# Nanobody swaps against a Chalcidoidea acylphosphatase

The target is acylphosphatase from Chalcidoidea: MIIVDFLKKFEVHSSLILIFLLLIRQYATPEEKMTTIGVNFEVFGKVQGVFFRKFTASKAKELGLNGWCMNTNDGTVRGYIEGNMSKIDEMKNWLQYIGSPKSSILKAEFKNEKGLNNLTYHNFTIKK

Starting nanobody, numbered sequentially along the chain: QLQLVESGGGLVQPGGSLRLSCEASGFTFSTNNNGWYRQAPGKQRELVAFINDGDDTVYADSVKGRFTISRDNAKNTVYLQMNSLRPEDTAIYYCAKIVKYILGPSFYGPVYWGKGTPVTVSS

Co-folded model of the target and the binder:
Amino acid sequence: MIIVDFLKKFEVHSSLILIFLLLIRQYATPEEKMTTIGVNFEVFGKVQGVFFRKFTASKAKELGLNGWCMNTNDGTVRGYIEGNMSKIDEMKNWLQYIGSPKSSILKAEFKNEKGLNNLTYHNFTIKK
Amino acid sequence: QLQLVESGGGLVQPGGSLRLSCEASGFTFSTNNNGWYRQAPGKQRELVAFINDGDDTVYADSVKGRFTISRDNAKNTVYLQMNSLRPEDTAIYYCAKIVKYILGPSFYGPVYWGKGTPVTVSS
Repeated sequence: MIIVDFLKKFEVHSSLILIFLLLIRQYATPEEKMTTIGVNFEVFGKVQGVFFRKFTASKAKELGLNGWCMNTNDGTVRGYIEGNMSKIDEMKNWLQYIGSPKSSILKAEFKNEKGLNNLTYHNFTIKK
Repeated sequence: QLQLVESGGGLVQPGGSLRLSCEASGFTFSTNNNGWYRQAPGKQRELVAFINDGDDTVYADSVKGRFTISRDNAKNTVYLQMNSLRPEDTAIYYCAKIVKYILGPSFYGPVYWGKGTPVTVSS
């Protein structure tokens, strides 16, 4: 029963989601170019011992992003993501607000964001 | 439509206390992941406190020991008790609800934001 009610609410919003997607397509012009970028990240909070690296890898693969992540001695998760700029933006939102189911994210920091001519990784891996 | 309504903000003198409330309505989730964020003029929105579905909490360093996040699931309400308020706590305070997991295909997000409640700490 709860699942059906949840799906109905998403269906009620489907026309707005479609309109939003059409507007994004209209405003995502060739002038912005589908740029490949790379960025380092570090996520703070309760992010170790909650499968954060595993879910980060799964989300990165879902978005077609390459790179790596690892636990640090300071209790954070650090990493690197590269790929399509729009997908990097989606991943940043995920790293900043969502994370793994049991995580509690204080903040995500992003550094060394740069455009890439070529990808430097071919997959997304968990270090250590 | 999920709506989040904050209340309890206002003007308070330094050293005072406020209790913010965030009531959710219009949509029921099986998980509760909630945060309080704040945005001061000219600054980026920052996390103040977070409580996950398992009642684990995280606080920004600037508020530890002074602020406490809590919730009452029966009332679909999340609270922020703010004690020993300082002028630098002046901001618009927003509550947020983060959907991290549902039955069926994996689903992460969306984030739902309240409209905000202003807090001013000044003499």

Every structure here is a model, and every verdict on binding is computed from it rather than measured.

## G109M

Binder Gly109, in CDR3, only grazes target Ile98. Swapping it for methionine is computed to be unfavorable and is not kept. The model cannot place this variant reliably, so the cause is uncertain, but the loop may need glycine's flexibility or small size.

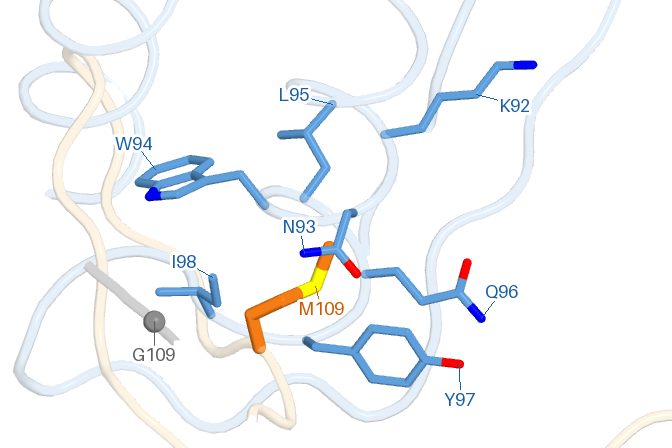
G109M laid onto the parent's pose near target Trp94, Tyr97 and Ile98, with the old side chain gray, the new one orange and target residues blue. Dashes in these pictures mark polar contacts in a single prediction; the discussion ignores those that don't recur across predictions.

## I102S

Binder Ile102, in CDR3, has no consistent target contact. Serine is predicted to be harmless, and the parent sequence stays as it is. Ser102 finds no partner either, which probably explains why losing the hydrophobic side chain matters so little.

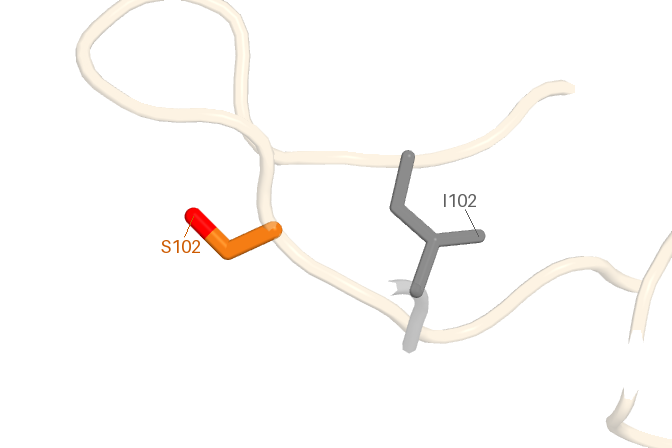
I102S with the old binder laid onto the new pose and no target residue close enough to draw.

## K100T

Binder Lys100, in CDR3, hydrogen-bonds to the backbone of target Ile98, Ser100 and Ser103 and to the Ser103 side chain, while lying against target Ile98 and Pro101. With threonine, predicted affinity decreases sharply, so lysine stays. No dependable pose emerges. Threonine is probably too short to reach the carbonyl oxygens that lysine's ammonium group can bridge.

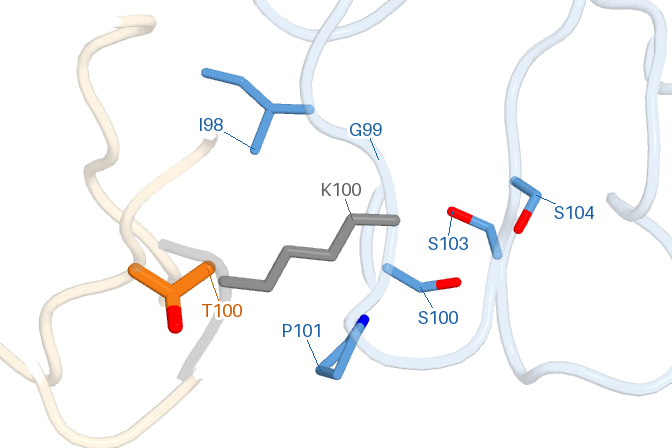
K100T beside the target stretch from Ile98 to Ser104.

## I98F

The binder's own Ile98, in CDR3, lightly touches target Tyr97 and Ile98. Phenylalanine comes out far behind in the prediction and is dropped. There is no trustworthy pose to inspect, but a rigid aromatic ring may need more room than this spot offers.

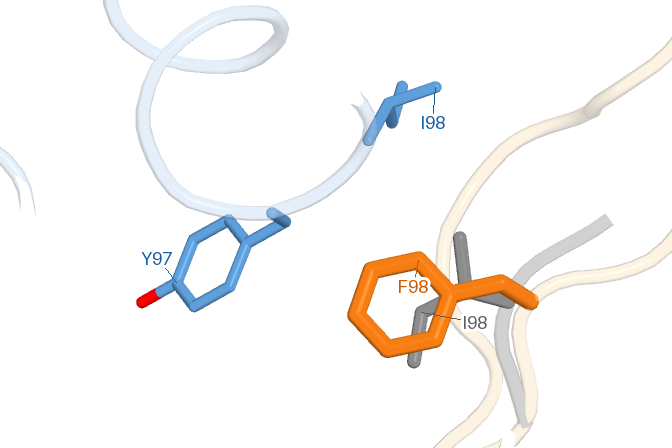
I98F laid onto the parent's pose beside target Tyr97 and Ile98.

## F50Y/D56L

In the binder's CDR2, Phe50 rests against target Ser104, and Asp56 contacts target Lys46 and forms a salt bridge with it. The double swap is predicted to be harmful, and neither change is kept. The binding mode becomes uncertain. Leucine cannot form the salt bridge and tyrosine's hydroxyl might crowd the interface, but this design cannot separate the two effects.

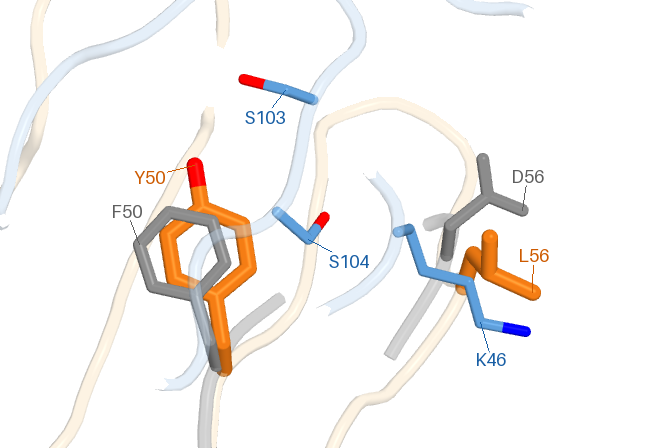
F50Y/D56L with target Lys46, Ser103 and Ser104.

## L103S

Binder Leu103, in CDR3, makes no lasting contact with the target. Predicted affinity is essentially unchanged with serine, and the parent sequence keeps leucine. Ser103 also stays unengaged, suggesting that this part of the loop contributes little directly.

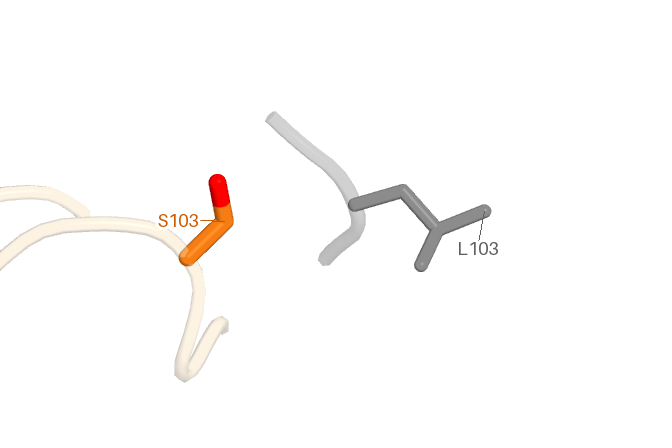
L103S with the old binder laid onto the new pose and no target residue within drawing range.

## F50H

This design changes only binder Phe50, which sits against target Ser104. Histidine is computed to be favorable, and F50H joins the parent sequence. His50 preserves the packing and adds a hydrogen bond to Ser104. A smaller, more polar side chain plausibly suits a serine neighbor better than a phenyl ring does.

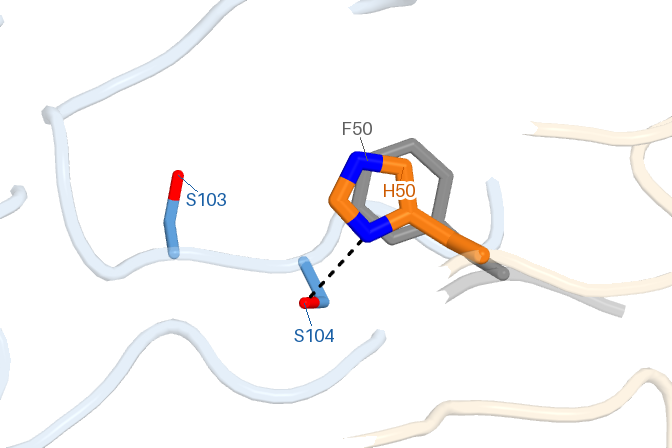
F50H beside target Ser103 and Ser104.

## N32D/G109F

Binder Asn32, in CDR1, has no regular partner, while Gly109 just brushes target Ile98. The pair comes out behind in the prediction and is discarded.

The nanobody adopts a different pose. Its Asp32 forms a salt bridge with target Lys92 but sits near the like-charged target Glu113, and its Phe109 lies against target Ile3, Phe20 and Ile24. These contacts apparently do not make up for leaving the earlier arrangement. Bulk at position 109 is a suspect, given G109M, but either swap could be responsible.

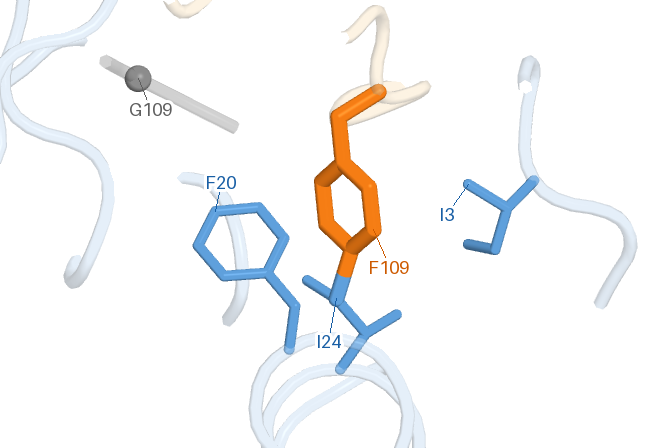
G109F with target Ile3, Phe20 and Ile24, the old binder laid onto the new pose.

## V58I

In the parent sequence, CDR2 Val58 nestles against target Ser104 and Leu106. Predicted affinity increases with isoleucine, so V58I is carried forward alongside F50H.

Ile58 keeps those neighbors and also reaches target Lys46. Its extra carbon may fill the space better, apparently outweighing losses elsewhere: binder Asn52 gives up a hydrogen bond to the target Lys102 backbone, and binder Val111 loses its packing with target Tyr97.

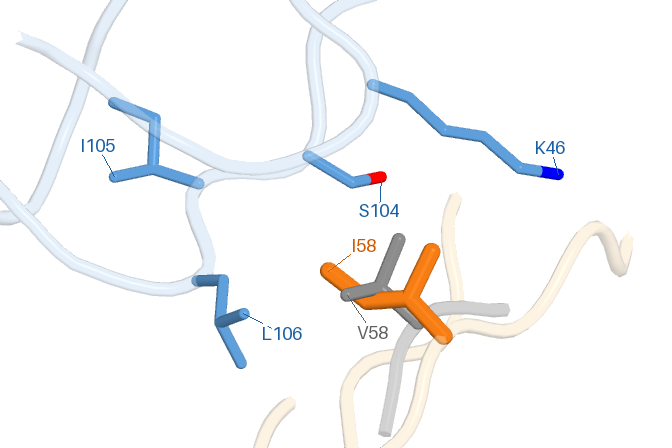
V58I among target Lys46, Ser104, Ile105 and Leu106.

## N52F

Binder Asn52, in CDR2, now makes only glancing contact with target Lys102 and Ser104. Phenylalanine is computed to be strongly unfavorable and is rejected. The model settles on no reliable placement. Perhaps the ring crowds this polar target loop, since a light contact need not mean there is spare room.

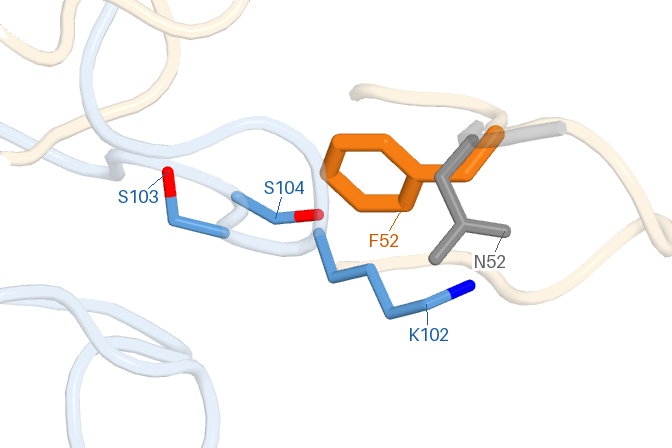
N52F laid onto the parent's pose beside target Lys102, Ser103 and Ser104.

## S106H

Binder Ser106, in CDR3, skims target Glu62. Histidine comes out about level in the prediction and is not adopted. His106 has the same marginal contact, so the larger side chain seems to be tolerated without adding anything.

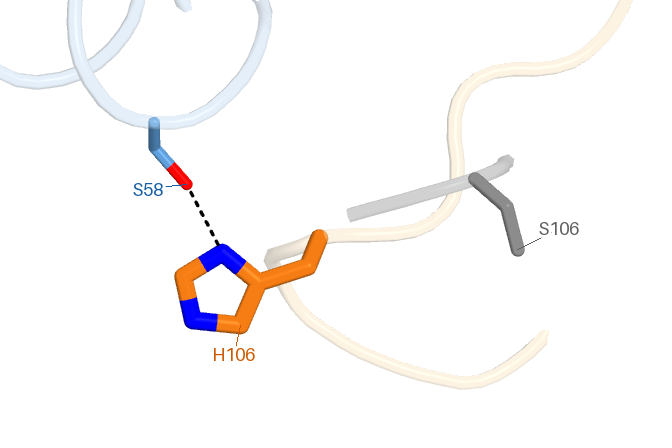
S106H near target Ser58, with the old binder laid onto the new pose.

## I98S

In the current parent sequence, binder Ile98 is packed against target Ile98. Serine is predicted to be harmful, so isoleucine remains.

Ser98 holds no steady contact, and the pose shifts. Binder Asn52 gains packing and a hydrogen bond to the backbone at target Lys102, and binder Asp56 gains packing with target Lys46. However, binder Lys100 loses its bonds to the backbone of target Ile98, Ser100 and Ser103. Together with I98F, this suggests that a medium-sized aliphatic side chain helps hold the lysine in position.

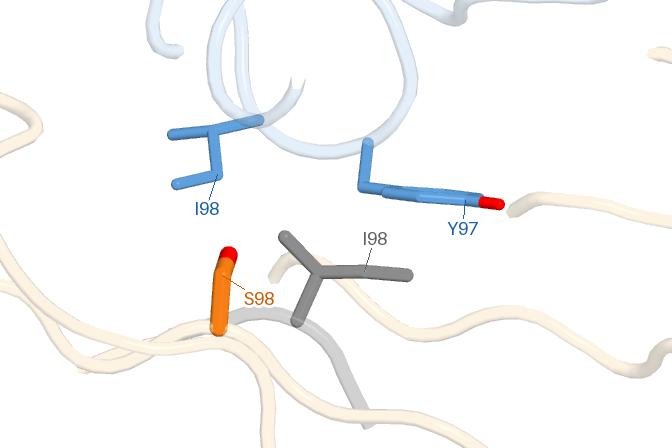
I98S beside target Tyr97 and Ile98.

## N33A

Binder Asn33, in CDR1, sits at the edge of contact with target Pro101 and Ser103. Alanine is predicted to be harmless, and the parent sequence is left alone. Ala33 loses those faint contacts, which implies they were worth little.

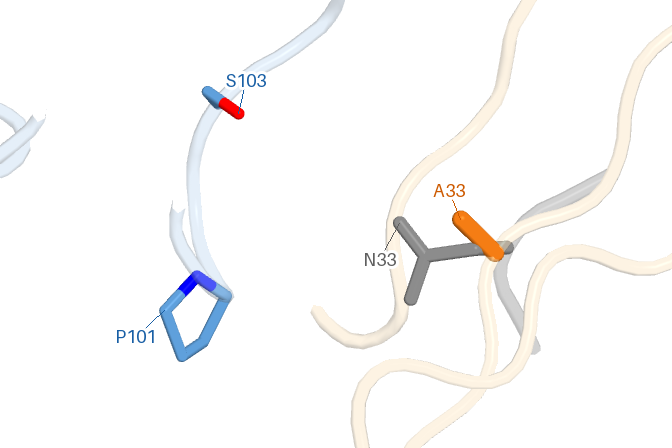
N33A near target Pro101 and Ser103.

## K100E

This swap reverses the charge of binder Lys100, which hydrogen-bonds to the target backbone at Ile98, Ser100 and Ser103. Predicted affinity decreases steeply, and the swap is dropped. No convincing pose is found. A carboxylate cannot donate those hydrogen bonds and would probably be repelled by the carbonyl oxygens. With K100T, this points to a need for both reach and a positively charged donor.

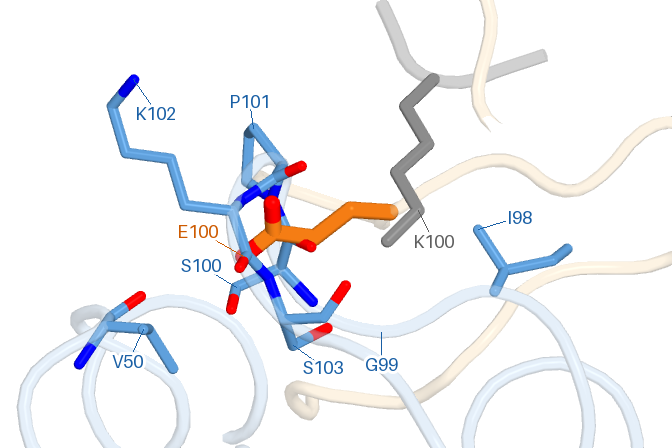
K100E laid onto the parent's pose, with target Val50 and Ile98 through Ser103.

## Y108S/P110K

In the binder's CDR3, Tyr108 lies against target Phe55, Lys59, Trp94 and Ile98, while Pro110 has no stable contact. This design comes out far ahead in the prediction, and both swaps enter the parent sequence.

Ser108 hydrogen-bonds to target Lys59, and Lys110 only grazes target Ile98. Their neighbors gain contacts too: binder Ser106 settles against target Glu62, and binder Phe107 meets target Phe55 while its backbone hydrogen-bonds to target Trp94. Removing a bulky ring and a rigid proline may let the loop seat itself better, though neither swap can be credited alone.

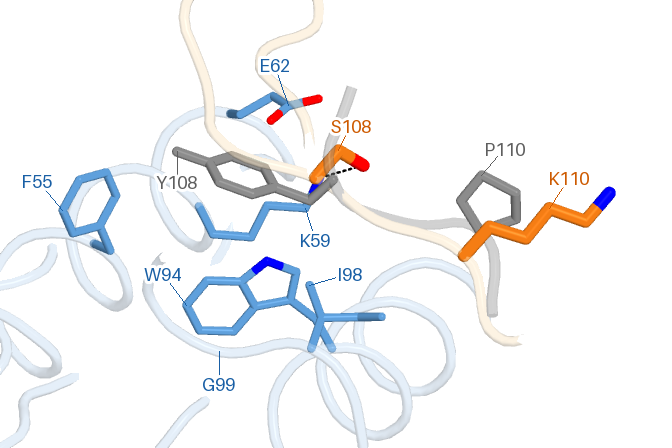
Y108S/P110K with target Phe55, Lys59, Glu62, Trp94 and Ile98.

## H50Q/F107M

Binder His50 touches and hydrogen-bonds to target Ser104. Binder Phe107 rests on target Phe55, Ser100 and Pro101, with its backbone bonded to target Trp94. The double swap is computed to be about neutral and is not carried forward.

Gln50 only brushes target Ser104 and Ile105. Met107 retains the Phe55 and Pro101 contacts and the backbone bond, while binder Ser106 loses its packing with target Glu62. Methionine seems a reasonable hydrophobic substitute, and the His50 hydrogen bond may be dispensable. The contacts do not fully explain the tie, and the swaps could offset each other.

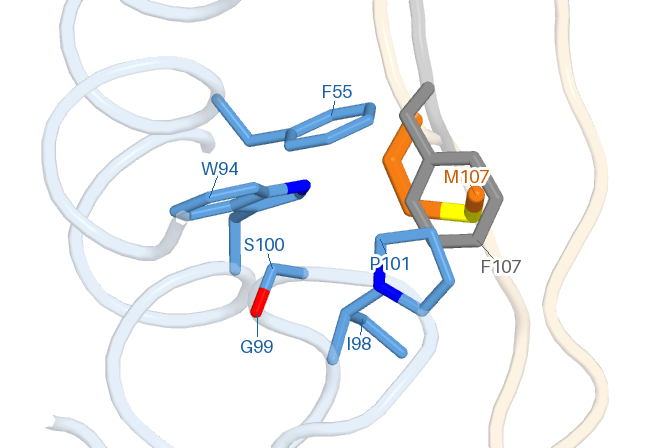
F107M among target Phe55, Trp94, Ser100 and Pro101.

## F50H/V58I/Y108S/P110K

The best design overall carries these four swaps and comes out far ahead of the start in the prediction, with a confidently modeled interface.

Final sequence: QLQLVESGGGLVQPGGSLRLSCEASGFTFSTNNNGWYRQAPGKQRELVAHINDGDDTIYADSVKGRFTISRDNAKNTVYLQMNSLRPEDTAIYYCAKIVKYILGPSFSGKVYWGKGTPVTVSS

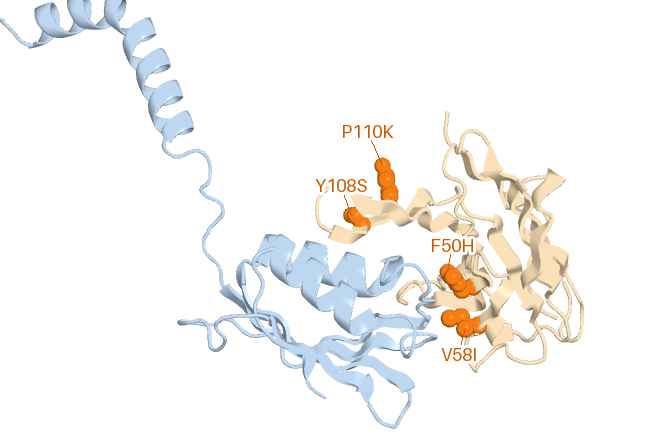
The whole final complex, with the target pale blue, the binder pale orange and side chains that differ from the start as orange spheres.

## What this target wants from a binder

The predictions favor lysine at binder position 100, which in the final model bonds to the backbone of target Ile98, Ser100, Pro101 and Ser103. Nearby, they favor a medium-sized aliphatic residue, isoleucine, at binder position 98.

In CDR2, they prefer a modest polar side chain such as histidine at 50, facing target Ser104, and isoleucine at 58, against target Ser104 and Leu106. Binder Asp56 keeps its salt bridge with target Lys46.

Further along CDR3, they favor Ser108 and Lys110 together. In that arrangement, a hydrophobic residue at 107 covers target Phe55, while binder Ser106 and Ser108 hydrogen-bond to target Glu62 and Lys59, respectively. Binder Tyr37, Val111 and Trp113 surround target Tyr97, and binder Leu47 meets target Leu106, though no swap tests these contacts.

The predictions argue against shortening binder Lys100 or reversing its charge, putting phenylalanine at binder 52 or 98, shrinking 98 to serine, and adding bulk at 109. The swaps tried at binder 33, 102, 103 and 106 make little predicted difference.